Mutating a nanobody against a Sel1 repeat protein

The surface this nanobody covered was mostly helical, mixing aromatic, aliphatic and polar side chains, with a few loop residues alongside. It belongs to a Sel1 repeat family protein from Alphaproteobacteria. All the structures and outcomes here were computed, and none was measured at the bench.

Target sequence: MKFFVIAAHIFFLTAQNAFSQSFDKGFTAYMLGNYFQAIIEWRHKASLGSATAMANLGNMYEVGAGVEQDKVLAHQWYNLAASNGDVVARKNKQNLEKNMTELQISNARILAKKCMVSGYLDCD

Starting nanobody: QVQLQESGGGLVQSGGSLRLSCAASRNISSFFGFGWYRQAPGNQRELVASISNGGDTNYVDSVKGRFTISRDIAENTVYLQMNSLNPEDTAVYYCKGILIAGGKIYDYWGKGTQVTVSS

The two are predicted to dock like this:
């Protein structure tokens, strides 16, 4: 009895993890040139806590791909990604700051805190 | 300044396998991502498989289960393992690398490598 329950439980958890890790609709859309769709997919993944999706949103706002260029929102997304362990996003944030005013950086940090506290629901 | 060089193409029988390599002149972990594209005569270049900087992979339906994209950061190389090849896979295969820097997107393309699958 206990053996079958444990085995079924482990199988279910590993199958869910494998399925959720195997597909990035945002990157697929990006590679096809569908930048607006990539933004939509990554906003969904970011709402689930994906540091990679947050970093990708930062990149998109920094260059203005699929969205209007916005250094404040780029910084916000890089900050959230870095807080979730993305080392490249931390470096990208620091580099972006070289071209931002102190007020822009302060505003970006306020927006990042608001986003995080809302559970990634209030981020734009 | 960035160069991508494909290799590993050739002639193969239907059902056969090939492994394509895309060697980069720069650390591939600094790229946003890589893709393999193919172009048959008279057709538009189409995406086949992609791998993000985070290691997430994707495939078009026609190659899913048969092709595998991978990378070796130490060798600065991206691979496309192609199994169960059929004549419809015949094309020139291109490697594309994407670099995002200084608020700009830079696309880098290799020269391409021919894959021919005989029936």
């Amino acid at each position: 009895m206990k053996f079958f329950v444990i085995a079924a439980h482990i199988f279910f958890l590993t199958a869910q993890n494998a399925f959720s890790q195997s597909f990035d609709k945002g990157f697929t859309a990006y590679m096809l040139g569908n930048y607006f769709q990539a933004i939509i997919e990554w906003r969904h993944k970011a709402s689930l806590g994906s540091a990679t999706a947050m970093a990708n949103l930062g990149n998109m706002y920094e260059v203005g791909a699929g969205v209007e260029q916005d250094k404040v929102l780029a910084h916000q997304w890089y900050n959230l990604a870095a807080s979730n362990g993305d080392v490249v996003a931390r470096k990208n944030k620091q580099n972006l700051e070289k071209n931002m005013t102190e007020l822009q950086i302060s505003n970006a940090r306020i927006l990042a805190k608001k986003c995080m506290v809302s559970g990634y629901l209030d981020c734009d | 300044q960035v160069q991508l060089q494909e290799s590993g193409g050739g002639l193969v029988q239907s059902g056969g396998s090939l492994r394509l390599s895309c060697a980069a002149s720069r650390n591939i972990s600094s790229f946003f991502g890589f893709g393999w594209y193919r172009q048959a005569p008279g057709n538009q270049r189409e995406l086949v498989a992609s791998i993000s900087n985070g290691g997430d992979t994707n495939y078009v339906d026609s190659v899913k289960g048969r092709f595998t994209i991978s990378r070796d950061i130490a060798e600065n190389t991206v691979y496309l393992q192609m199994n169960s090849l059929n004549p419809e896979d015949t094309a020139v295969y291109y490697c594309k690398g994407i670099l995002i820097a200084g608020g700009k997107i830079y696309d880098y393309w290799g020269k391409g490598t021919q894959v021919t699958v005989s029936s």

Numbering runs sequentially along each chain, with no antibody scheme. Every mutation was in the binder, and each step was compared with the baseline, meaning the best design up to that point.

1. G103D changed a CDR3 glycine that only grazed target E62 and V63. With it, the binder was predicted to grip the target about the same. The aspartate packed on E62, but any benefit may have been offset by bringing like charges together. The baseline kept its glycine.

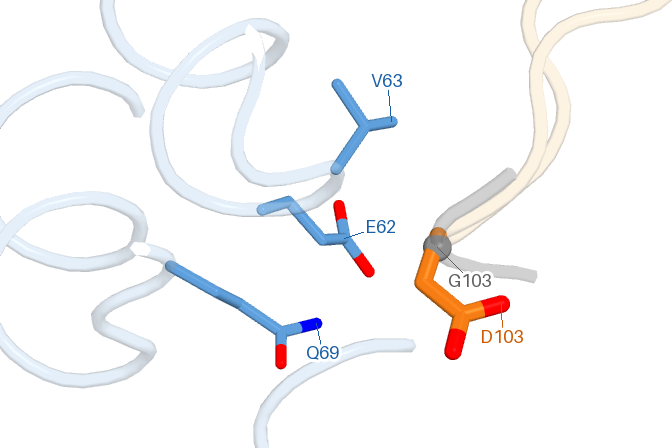
G103D near target E62, V63 and Q69, with the old side chain gray, the new one orange and target residues blue. The close-ups each come from a single predicted structure, whose polar contacts are dashed; a bond that most other predictions lack is treated as absent in the text.

2. F32T replaced a CDR1 phenylalanine that lay against target F27, Y30, W42 and N56. The modelled interface became much weaker, and no reliable pose emerged. Threonine probably could not fill the space the ring had occupied among those aromatic side chains. F32 stayed.

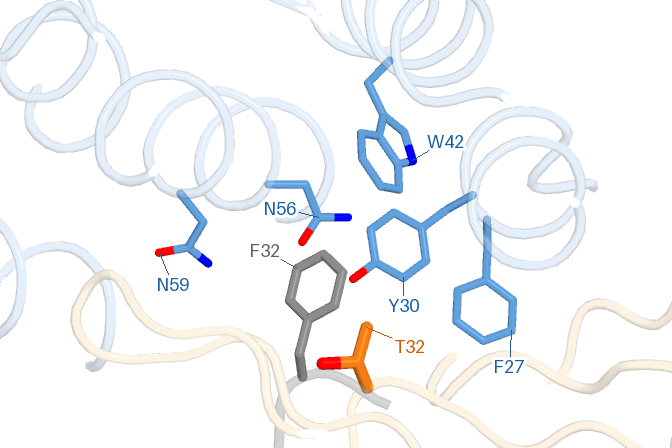
F32T with target F27, Y30, W42, N56 and N59.

3. S52L altered a CDR2 serine resting on target F27. Relative to the baseline, it greatly weakened the predicted association, leaving the binder's placement uncertain. Leucine beside phenylalanine sounds attractive, but this spot may suit a polar group better than a forked hydrocarbon. The mutation was dropped.

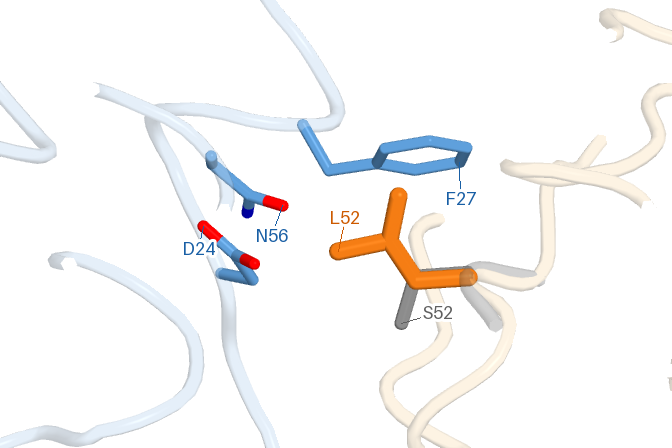
S52L, laid onto the earlier pose, with target D24, F27 and N56.

4. I100S swapped out a CDR3 isoleucine packed against target N59. Given this mutation, the binder was expected to bind far worse, and it had no convincing pose. Although N59 is polar, what it needed from this position was probably a surface to pack against, which serine is too small to supply. I100 was retained.

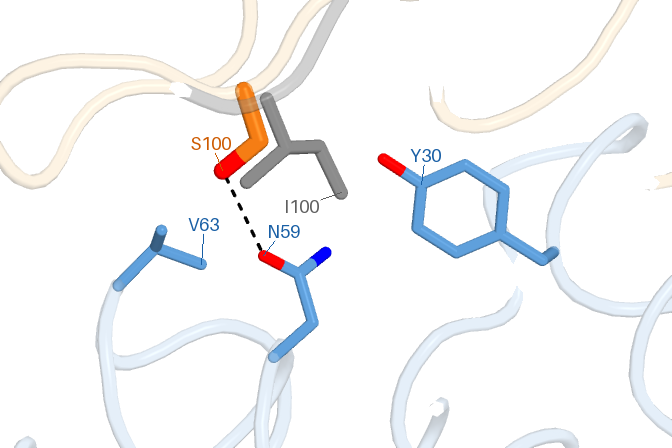
I100S with target Y30, N59 and V63.

5. S50W went into CDR2, where the serine touched target F27 and M31. Predicted affinity improved. The tryptophan kept those contacts and added target T28, so its broad ring likely covered this stretch of helix more fully. That apparently outweighed some losses: binder Y37 gave up its hydrogen bond to the target M31 backbone, binder L47 left target L32, and binder N58 stopped packing on T28. This became the baseline.

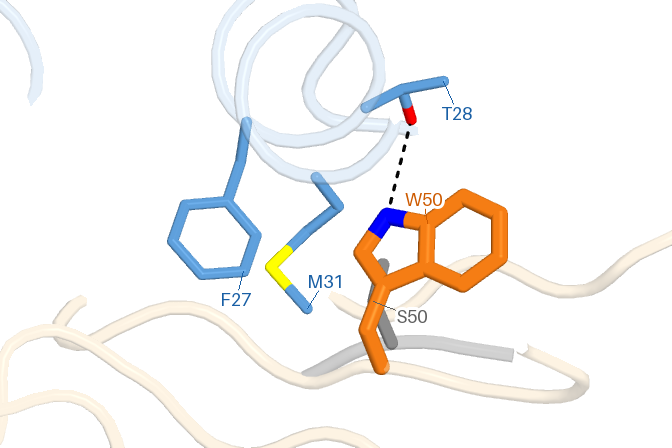
S50W with target F27, T28 and M31.

6. D56N/G103D changed a CDR2 aspartate lying near the like-charged target D24, along with the glycine that skimmed target E62 and V63. Compared with the baseline, the pair was predicted to reduce affinity sharply, and no dependable pose was found. G103D had been neutral alone, which casts suspicion on D56N, but that was before S50W, and D56N was never tested separately. Neither was kept.

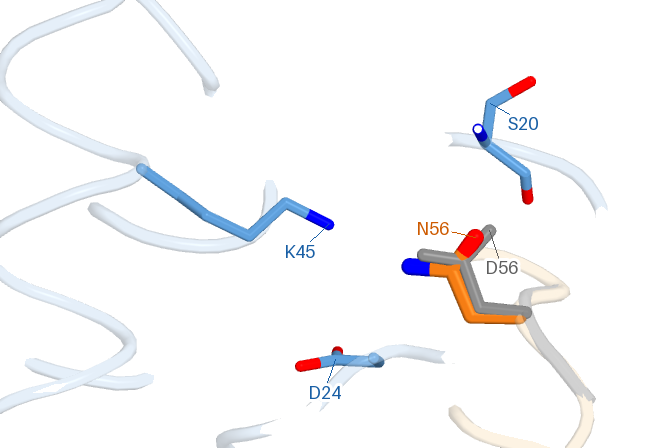
D56N, laid onto the earlier pose, with target S20, D24 and K45.

7. D56A put a methyl side chain in place of that same aspartate near target D24. With it, the binder was predicted to grip the target worse. The alanine only brushed target S22, F23 and D24. Removing an apparent charge repulsion thus brought no benefit, and the contacts do not explain why. The aspartate may have helped shape CDR2, and it stayed.

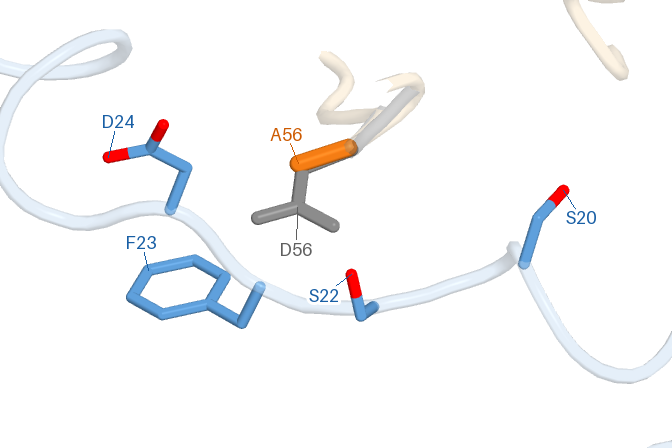
D56A, with the old binder laid onto the new pose, beside target S20, S22, F23 and D24.

8. Y59F/I105W combined mutations at a CDR2 tyrosine with no consistent target contact and a CDR3 isoleucine sitting on target V63. The computed interface became much weaker, with no settled binding geometry. Tryptophan may have been too bulky beside V63, though losing the tyrosine hydroxyl could also have mattered within the binder. Both were discarded.

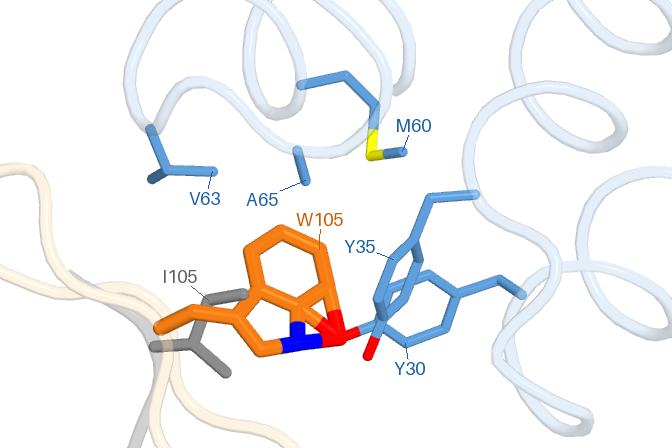
I105W with target Y30, Y35, M60, V63 and A65.

9. G35E/N58P changed a CDR1 glycine just reaching target M31, and a CDR2 asparagine that packed on target F23 and hydrogen-bonded to T28. Together they severely weakened the predicted association, and the binder could not be placed reliably. Glutamate may have crowded M31 with a charged group, while proline cannot make the asparagine's hydrogen bond and may have distorted the strand. Either could have been responsible, and the baseline stood.

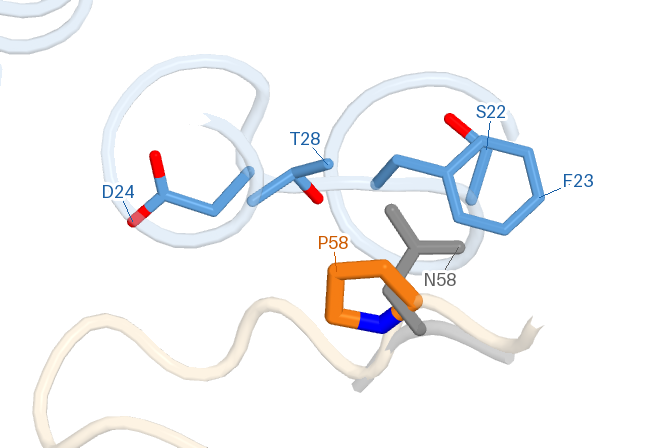
N58P, laid onto the earlier pose, with target S22, F23, D24 and T28.

10. I98L exchanged a CDR3 isoleucine packed on target M31 for its isomer. The binder was expected to bind far worse, and no trustworthy pose remained. With size and hydrophobicity essentially unchanged, shape was the likely cause: isoleucine branches closer to the backbone, which affects both packing and strand preference. I98 stayed.

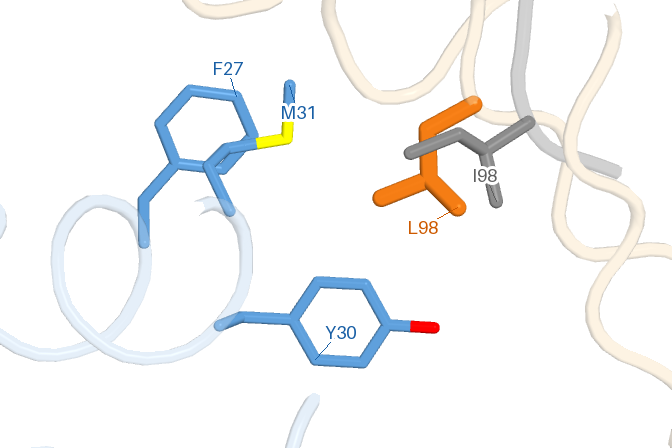
I98L with target F27, Y30 and M31.

11. G54R replaced a CDR2 glycine in marginal contact with target T52. Predicted affinity rose. The arginine packed on T52 and formed a salt bridge with target D86, suggesting that its length and positive charge both suited this site. Elsewhere, binder Y37 regained its hydrogen bond to the target M31 backbone, binder L47 returned to target L32, and binder W50 picked up target D24. The baseline now carried S50W/G54R.

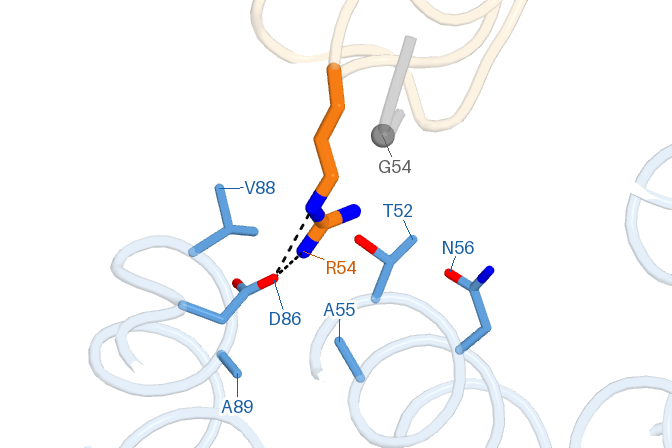
G54R with target T52, A55, N56, D86, V88 and A89.

12. W50Q changed the tryptophan, which by then lay across target D24, F27, T28 and M31 and hydrogen-bonded to T28. Against the baseline, it was predicted to reduce affinity greatly, and it gave no clear pose. Glutamine can make hydrogen bonds, but it presumably could not replace the ring's flat packing surface. W50 remained.

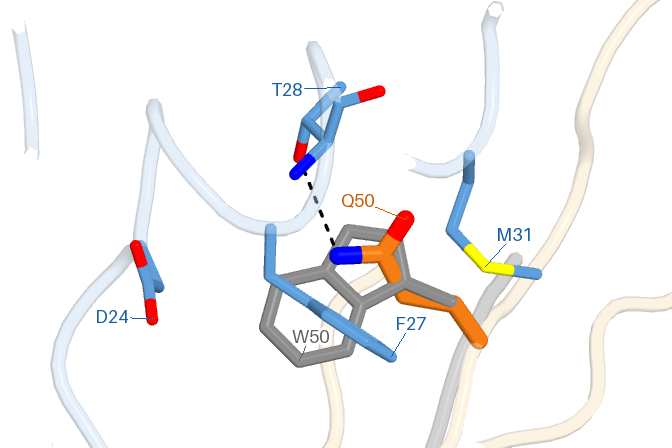
W50Q with target D24, F27, T28 and M31.

13. W50R put arginine at the same position, facing target D24, F27, T28 and M31. With it, the modelled grip was far worse, and the pose was again uncertain. A possible pairing with D24 evidently did not compensate for losing the ring. Since even serine had supported a pose in the starting design, long, flexible polar chains may be particularly unwelcome beside F27 and M31. W50 was kept.

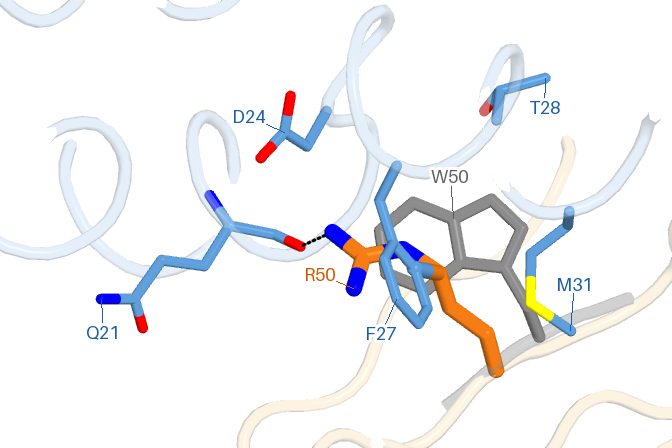
W50R with target Q21, D24, F27, T28 and M31.

14. S52N/I105V changed the serine on target F27 and the isoleucine on target V63. The predicted interface became stronger. Asparagine still packed on F27 and valine on V63, so the contacts offer no clear explanation, and neither mutation can be credited alone. The pair did preserve a polar side chain at 52 and a beta-branched one at 105, unlike the earlier leucine and tryptophan. Both joined the baseline.

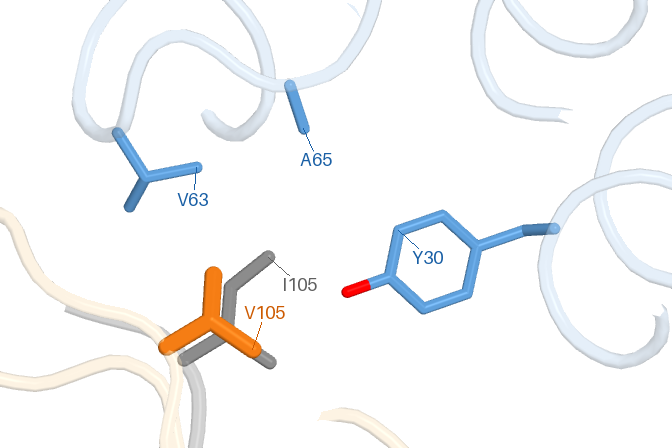
I105V with target Y30, V63 and A65.

15. G35F put a ring on the CDR1 glycine at the edge of contact with target M31. Relative to the baseline, it drastically weakened the predicted association, and no credible pose was obtained. Along with the earlier variant containing G35E, this suggested that the glycine left necessary room for M31 or for neighboring binder side chains. G35 stayed.

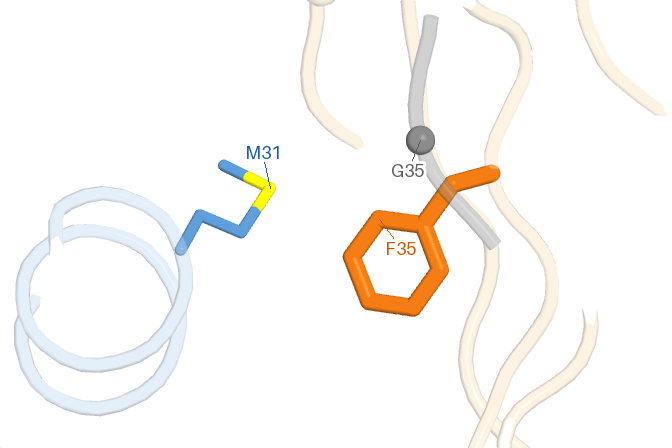
G35F with target M31.

The best design overall was the one from step 14, carrying S50W/S52N/G54R/I105V. It was predicted to bind far better than the starting nanobody, with a confidently modelled interface.

Final sequence: QVQLQESGGGLVQSGGSLRLSCAASRNISSFFGFGWYRQAPGNQRELVAWINNRGDTNYVDSVKGRFTISRDIAENTVYLQMNSLNPEDTAVYYCKGILIAGGKVYDYWGKGTQVTVSS

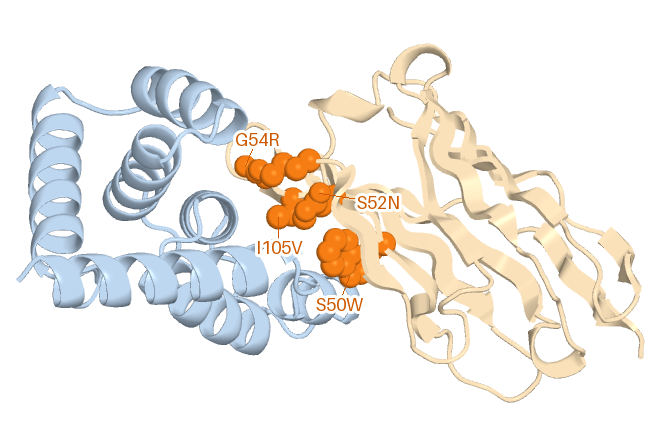
The whole final complex, with the target pale blue, the binder pale orange and the side chains that differ from the start as orange spheres.

So what did this target want? The predictions favored close packing around its F27, Y30 and M31, supplied by phenylalanine at binder position 32, tryptophan at 50 and isoleucine at 98. Binder Y37 and L47 also met M31 from the framework, with Y37 hydrogen-bonding to its backbone. In CDR3, the preferred design had beta-branched hydrophobes, I100 on target N59 and V105 on target V63, and the G103 backbone hydrogen-bonded to target Q69. In CDR2, it had arginine at 54 pairing with target D86, asparagine at 58 hydrogen-bonding to target T28, and a modest polar residue at 52 beside target F27.

The predictions argued against small polar replacements at binder 32 or 100, long polar chains at 50, leucine at 52 or 98, and bulk at 35. They also favored leaving binder D56 alone, despite its like-charged neighbor. Tryptophan at 105 and proline at 58 deserve caution too, though each was tested only alongside another mutation.